# Remodelling a nanobody against the S4 domain of tyrosine--tRNA ligase

The starting design was a 125-residue nanobody that had no reliably modelled position on its target, the S4 RNA-binding domain of tyrosine--tRNA ligase from Limosilactobacillus reuteri. All structures and binding effects described here came from computation, not measurement.

Target sequence: ENIIIWLTDNGIEPSRRQARQDVSSGAIRINGEKVDDVDAEIDPQAHFAGKFVIVRKGKKHYYLARVK

Starting nanobody: EVQLVESGGGVVQPGGSLRLSCAASGFTFSTGIMYWYRQAAGIERELIASIDEDGDAGYVDSVKGRFTISRDNSENTMYLQMNSLRAEDTGLYYCAKVDFKGRVYKGVEEVSFYWGQGTLVTVSS

The two are predicted to dock like this:
């Protein structure tokens, strides 16, 4: 799933525009890895036994999303 | 009261090994997801590994294949076995657990982390 859509649909970003800005500026880390390509796909199965995704937005905001 | 105490850090040559320990108290260890983070000089803390309540481990690509996280619920202790150490692994290593802030949206919840004091690992020739 596209990272911009995933961040927005999960409520981590308030809009696709804000998500695009935060990703392109390098403010987003997925499971510890910076994701700054707005066309990137998220693959929850790639890390952490495929059970959850930890998102850092900026310096201070962490989110835990469970993989279904 | 939640306490996390890291130990096992030290000075090691490139290619060497270290085993870190994280002694935990003040919460139900066996049901918690535990994490290792590291912080190199001038860099923010970085997540490197996790282990869930079932013992299933996850790693970031930079340590995958070299580090092994494990837990011993009878001792309330988490471990990080670090092999094939490199200079870029130098830093302060923290164990962590999450604390939930209670704001949930579609199963996504904002969290904050509890950290220990850290244990220093220096990889130097």
């Amino acid at each position: 799933e596209n990272i911009i859509i995933w961040l927005t649909d999960n409520g981590i970003e308030p809009s696709r525009r804000q998500a695009r800005q935060d990703v392109s500026s390098g403010a987003i880390r997925i499971n510890g890895e910076k994701v700054d390509d707005v066309d990137a796909e998220i693959d929850p199965q790639a890390h952490f036994a495929g059970k959850f995704v930890i998102v850092r937005k900026g310096k201070k905001h962490y989110y835990l999303a469970r993989v279904k | 009261e939640v306490q996390l105490v890291e130990s096992g850090g030290g000075v090691v040559q490139p290619g060497g090994s270290l085993r870190l320990s994280c002694a935990a108290s003040g919460f139900t260890f066996s049901t918690g997801i535990m994490y290792w983070y590291r912080q190199a000089a001038g860099i923010e803390r970085e997540l490197i590994a996790s282990i869930d309540e079932d013992g299933d481990a996850g790693y970031v690509d930079s340590v995958k294949g070299r580090f092994t996280i494990s837990r011993d619920n009878s001792e309330n202790t988490m471990y990080l076995q670090m092999n094939s150490l490199r200079a870029e692994d130098t830093g302060l290593y923290y164990c962590a657990k999450v604390d939930f802030k209670g704001r949930v949206y579609k199963g996504v919840e904002e969290v904050s982390f509890y950290w220990g004091q850290g244990t220093l690992v220096t990889v130097s020739s």

Numbering runs sequentially along each chain, not by an antibody scheme. Target residues are labelled as such; all others belong to the nanobody. The parent is the best design at the time of each trial.

## Trial 1: E109Y+E110R

With E109Y+E110R, predicted affinity rose sharply, and this design became the parent. A defined pose emerged, in which CDR3 lay along a target strand: Y109 made a backbone-to-backbone hydrogen bond with target L64, and R110 rested on target Y63. Removing adjacent carboxylates plausibly made this hydrophobic strand easier to approach, though neither swap can be credited alone.

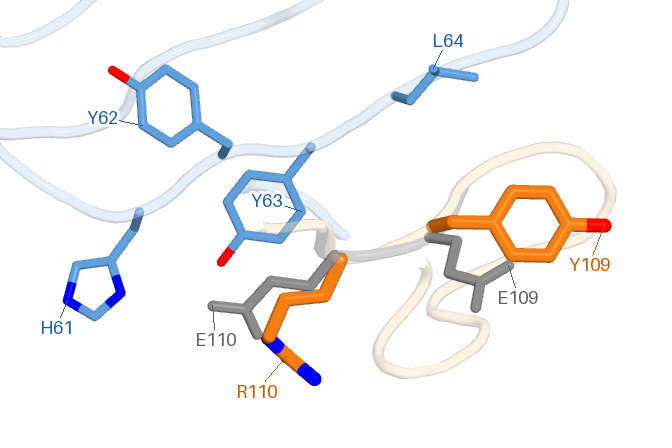
E109Y+E110R beside target Y63 and L64, with old side chains gray, new ones orange and target residues blue. Throughout, dashed lines are the polar contacts of just the one model drawn; the text counts only contacts that most of the models share.

## Trial 2: Y105R+F113M

Y105R+F113M underperformed in silico. Arginine kept the tyrosine's contact with target N10. F113 had touched both target I54 and Y62, whereas methionine reached only the latter, and V111 lost target L64. Thinner hydrophobic packing may explain the decline.

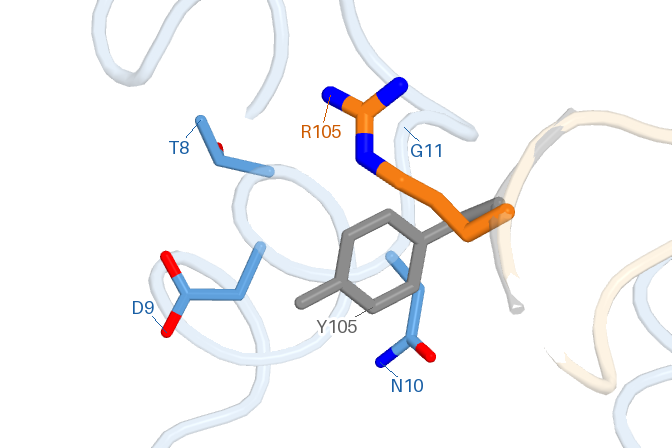
Y105R beside target D9, N10 and G11.

## Trial 3: D52T+Y105R

The modelled interaction probably got weaker with D52T+Y105R. In CDR2, threonine still lay against target K51 and F52 but could not replace the aspartate's salt bridge to the lysine. The bridges from D54 to target K51 and E53 to target R66 also disappeared, perhaps outweighing R105's added contact with target G11.

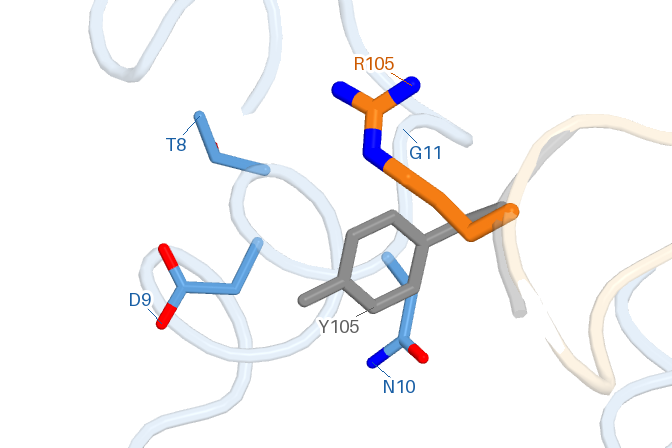
Y105R near target T8 through G11.

## Trial 4: R110E+F113Q

R110E+F113Q was predicted to be damaging. Glutamate stayed on target Y63, while glutamine kept target Y62 but gave up target I54. A polar amide seems a poor substitute for a ring on that greasy patch, although the charge reversal may have contributed too.

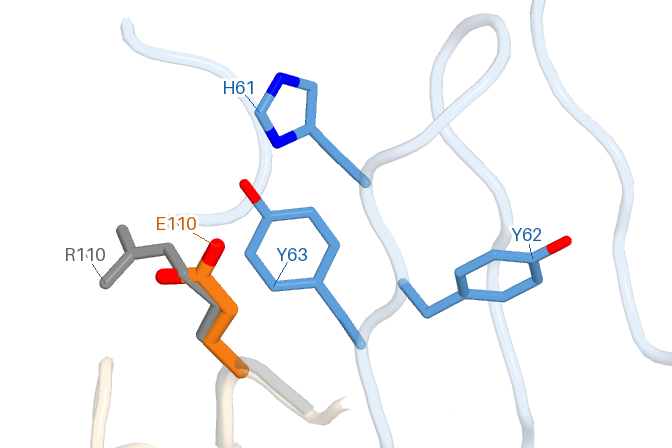
R110E beside target H61, Y62 and Y63.

## Trial 5: D52Y+D56S

D52Y+D56S slightly outperformed the parent in silico and was carried forward. Both aspartates had formed salt bridges with target K51. Y52 retained the packing against target K51 and F52 and added a hydrogen bond to the latter's backbone, while S56 only grazed the lysine. Y109 also settled onto target F52. The new contacts apparently just repaid the lost charge pairs.

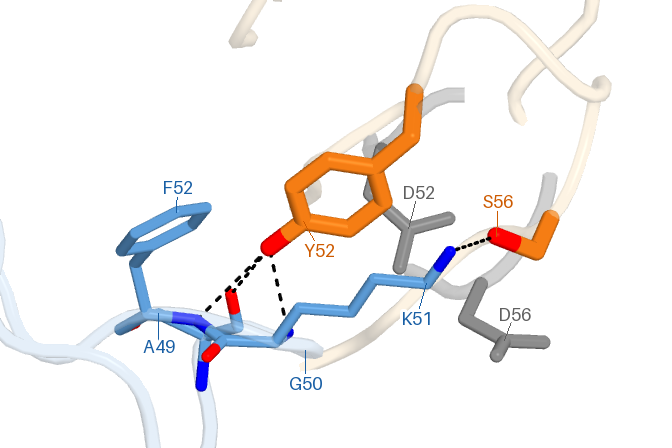
D52Y+D56S beside target K51 and F52.

## Trial 6: Y52N+V104I+Y105R

Predicted affinity fell with Y52N+V104I+Y105R. The shorter asparagine still touched target F52 but lost the backbone hydrogen bond and the contact with target K51. In CDR3, I104 added target G11 and R105 bonded to the backbone of target D9. Those gains seemingly could not cover the losses, which included F113 leaving target I54.

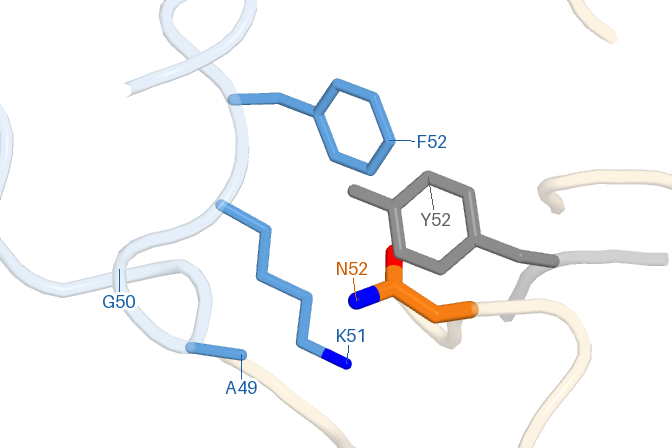
Y52N near target A49 through F52.

## Trial 7: I33V+Y52Q+Y109F

I33V+Y52Q+Y109F weakened the modelled interaction. All three original side chains had leaned on target F52. Now V33 in CDR1 had no lasting contact, Q52 only brushed the target, and F109 kept just its backbone bond to target L64. Loosening this cluster around one aromatic ring was a likely cause.

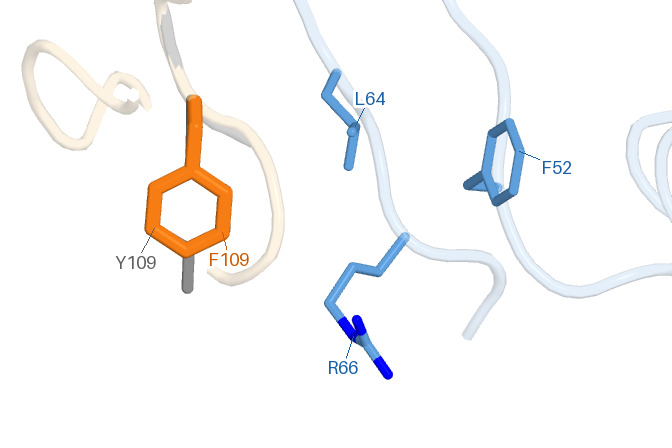
Y109F with target F52, L64 and R66.

## Trial 8: G58Y+V108Y

G58Y+V108Y was predicted to be severely damaging, and the nanobody could no longer be placed reliably. V108 had nestled among target N10, I12 and A65, while G58 had skimmed target F48. Either site may have lacked room for tyrosine.

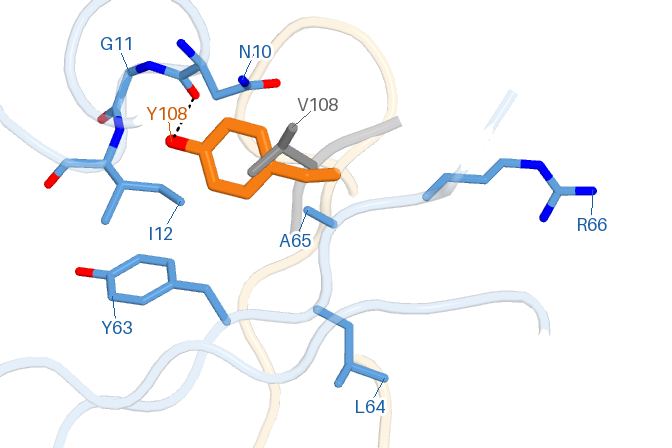
V108Y with target N10, I12 and A65.

## Trial 9: Y52T+F100I+Y105R

Y52T+F100I+Y105R slightly underperformed in silico. T52 touched target A49 and G50 in place of target K51 and F52, and I100 lost the phenylalanine's hold on target L64. New hydrogen bonds, from R105 and S50 to the backbones of target D9 and F48 respectively, may have softened the loss.

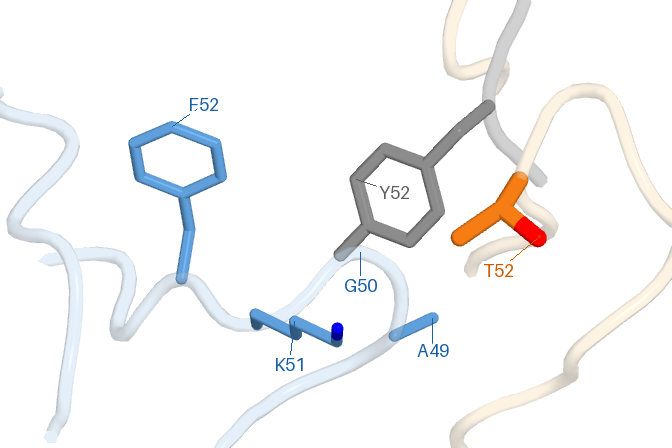
Y52T beside target A49, G50, K51 and F52.

## Trial 10: G107V+V111W

Predicted affinity fell steeply with G107V+V111W, and no dependable pose remained. G107 and V111 had paired backbone to backbone with target R66 and Y62 respectively, and the valine had lain against target Y62, Y63 and L64. Extra bulk at either end could have prised the strands apart, or glycine's backbone freedom may have been needed.

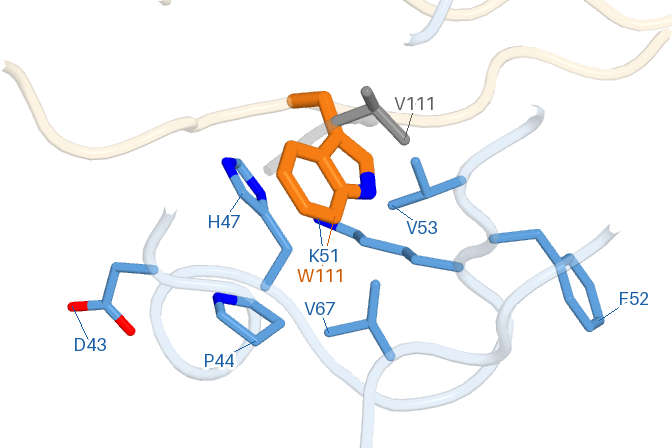
V111W, with the parent overlaid on the variant's pose, near target H47, K51 and F52.

## Trial 11: Y52T+A57M

The modelled interaction got weaker with Y52T+A57M. Threonine stayed against target K51 and F52 without the tyrosine's backbone hydrogen bond, and D54 lost its salt bridge to target K51. Position 57, previously out of contact, only skimmed target F48 and A49, apparently offering little in return.

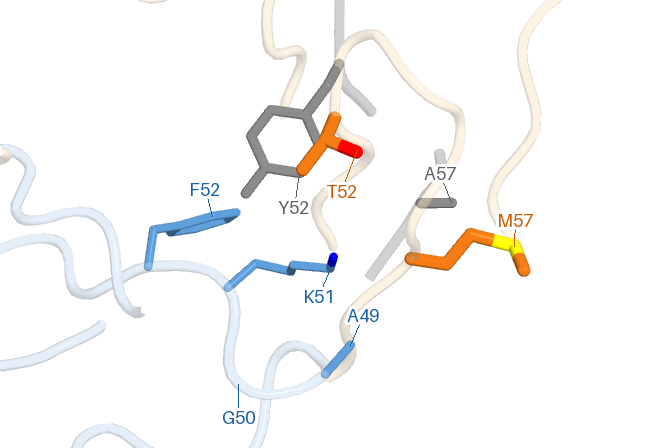
Y52T+A57M near target A49 through F52.

## Trial 12: G32S+G102E+Y105R

G32S+G102E+Y105R was predicted to be advantageous and gave the next parent. R105 touched target N10 and G11, where tyrosine had touched only the former. Positions 32 and 102 made no lasting target contact before or after. Since Y105R had also appeared in losing combinations, the contacts do not fully explain the gain. Replacing two glycines might have steadied the loops.

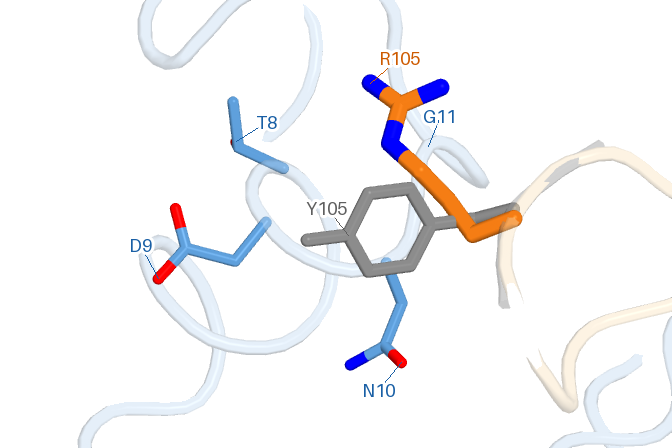
Y105R alongside target N10 and G11.

## Trial 13: R105Q+Y109V

R105Q+Y109V lowered predicted affinity. Glutamine traded contact with target G11 for a hydrogen bond to the backbone of target D9. V109 kept its backbone pairing with target L64 and now packed there, but no longer reached target F52. As with Y109F, preserving the strand bond did not preserve the tyrosine's aromatic contact.

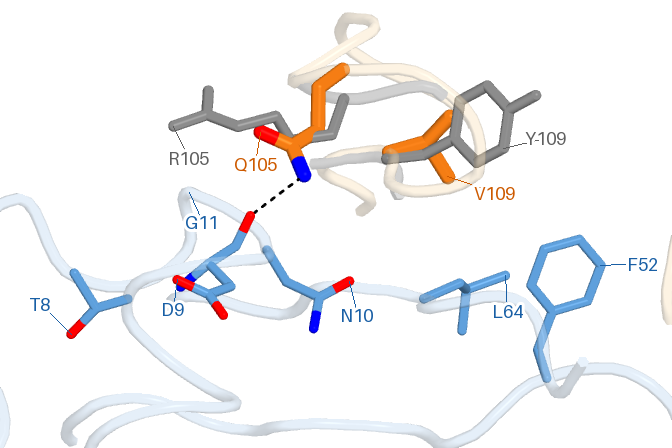
R105Q+Y109V with target D9, N10, F52 and L64.

## Trial 14: S50I+F100W+F113M

S50I+F100W+F113M was predicted to be tolerated, with essentially no change, so the parent stayed. I50 added target A49, W100 added target F52, and this time methionine held both target I54 and Y62. Y52 gained hydrogen bonds to the target backbone but lost its packing on target F52, suggesting a roughly even exchange.

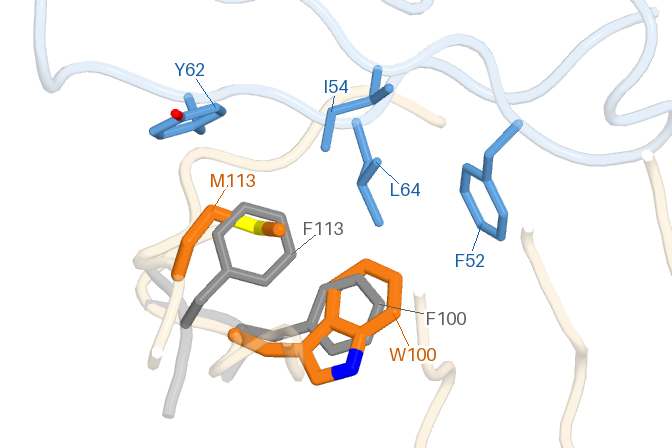
F100W+F113M with target F52, I54, Y62 and L64.

## Trial 15: E53S+V104D+F113M

E53S+V104D+F113M underperformed badly in silico. Position 53 remained out of contact, and M113 kept the phenylalanine's partners. V104 had rested on target G11 and Y63, but aspartate only grazed target N10; R105 also left target N10 and G11, and V108 left target I12. A charge at this nonpolar contact was the likeliest culprit, although V104D was not tested alone.

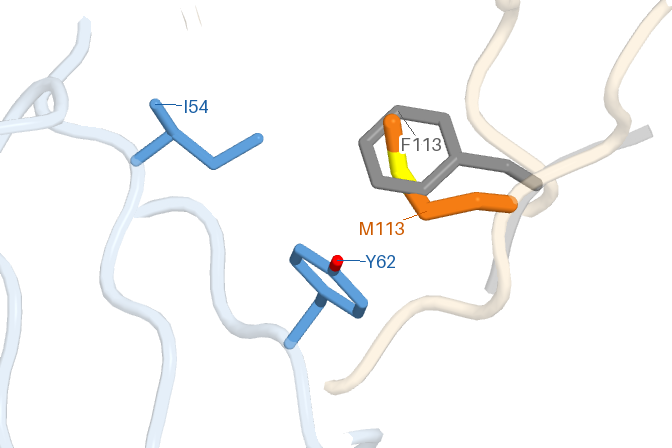
F113M beside target I54 and Y62.

## Trial 16: Y52E+R105Y

Predicted affinity dropped with Y52E+R105Y. Glutamate touched target K51 and bonded to its backbone, but formed no salt bridge and abandoned target F52. D54 lost its own bridge to that lysine. With tyrosine back at 105, neither it nor V104 reached target G11, so both sites may have contributed.

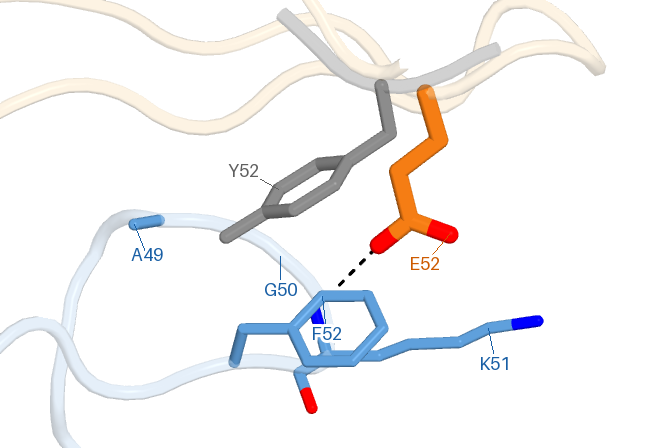
Y52E beside target K51 and F52.

## Trial 17: Y52T+V98T

Y52T+V98T was predicted to be damaging. Threonine at 52 again touched target K51 and F52 without the backbone hydrogen bond. T98 lost the valine's faint contact with target L64, V111 also left that leucine, and Y109 left target F52. The hydrophobic centre of the interface appeared to loosen.

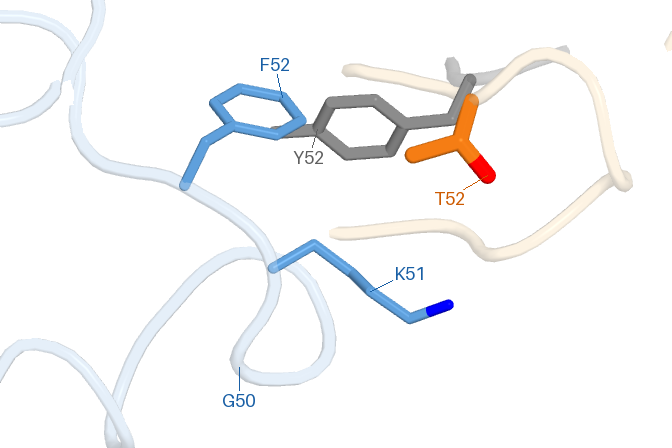
Y52T near target G50, K51 and F52.

## Trial 18: Y52K+R105Q

With Y52K+R105Q, the modelled interaction got weaker. Lysine shifted from the tyrosine's partners to target A49 and G50 and lay close to target R66, where like charges presumably repelled. D54's salt bridge to target K51 broke, and Q105 again exchanged target G11 for a bond to the backbone of target D9.

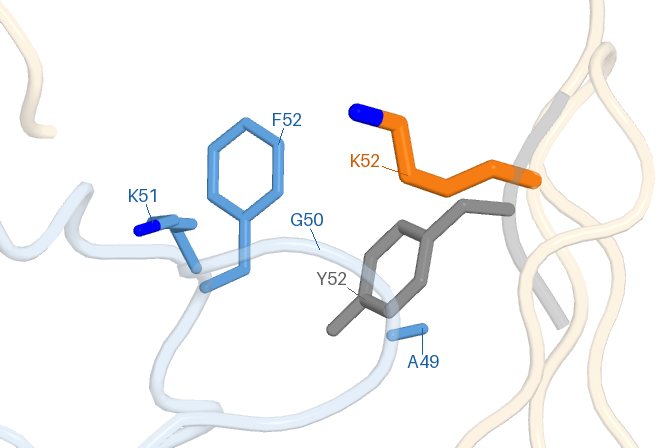
Y52K near target A49 through F52.

## The final design and what this target wants

The best design came from trial 12 and carried G32S+D52Y+D56S+G102E+Y105R+E109Y+E110R. It far outperformed the start in silico and had a confidently modelled interface.

Final nanobody: EVQLVESGGGVVQPGGSLRLSCAASGFTFSTSIMYWYRQAAGIERELIASIYEDGSAGYVDSVKGRFTISRDNSENTMYLQMNSLRAEDTGLYYCAKVDFKERVRKGVYRVSFYWGQGTLVTVSS

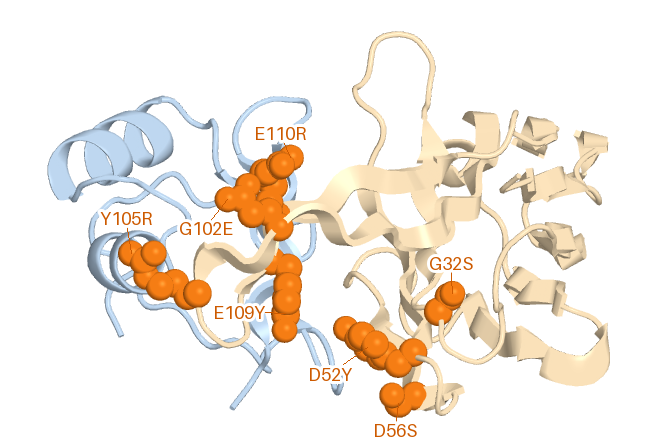
The final complex, with the target pale blue, the nanobody pale orange and side chains that differ from the start as orange spheres.

The predictions favor a CDR3 that pairs with the target's strand, through the backbones of G107, Y109 and V111 to target R66, L64 and Y62. Around that pairing they favor glycine at 107, compact nonpolar side chains at 104, 108 and 111, and tyrosine at 109. Large hydrophobic residues suit position 100, over target L64, and position 113, over target I54 and Y62. The arginines at 105 and 110 arrived in winning combinations, but their individual worth is unresolved.

The other anchor is the patch at target K51 and F52. Here the predictions favor tyrosine at 52, which both packs and hydrogen-bonds to the backbone, supported by I33 against the target ring and D54 paired with the lysine.

They argue against bulky residues along the paired strand, an acid at 104, a polar residue at 113, and smaller or charged replacements for Y52. Because every trial combined swaps, each of these preferences remains an inference.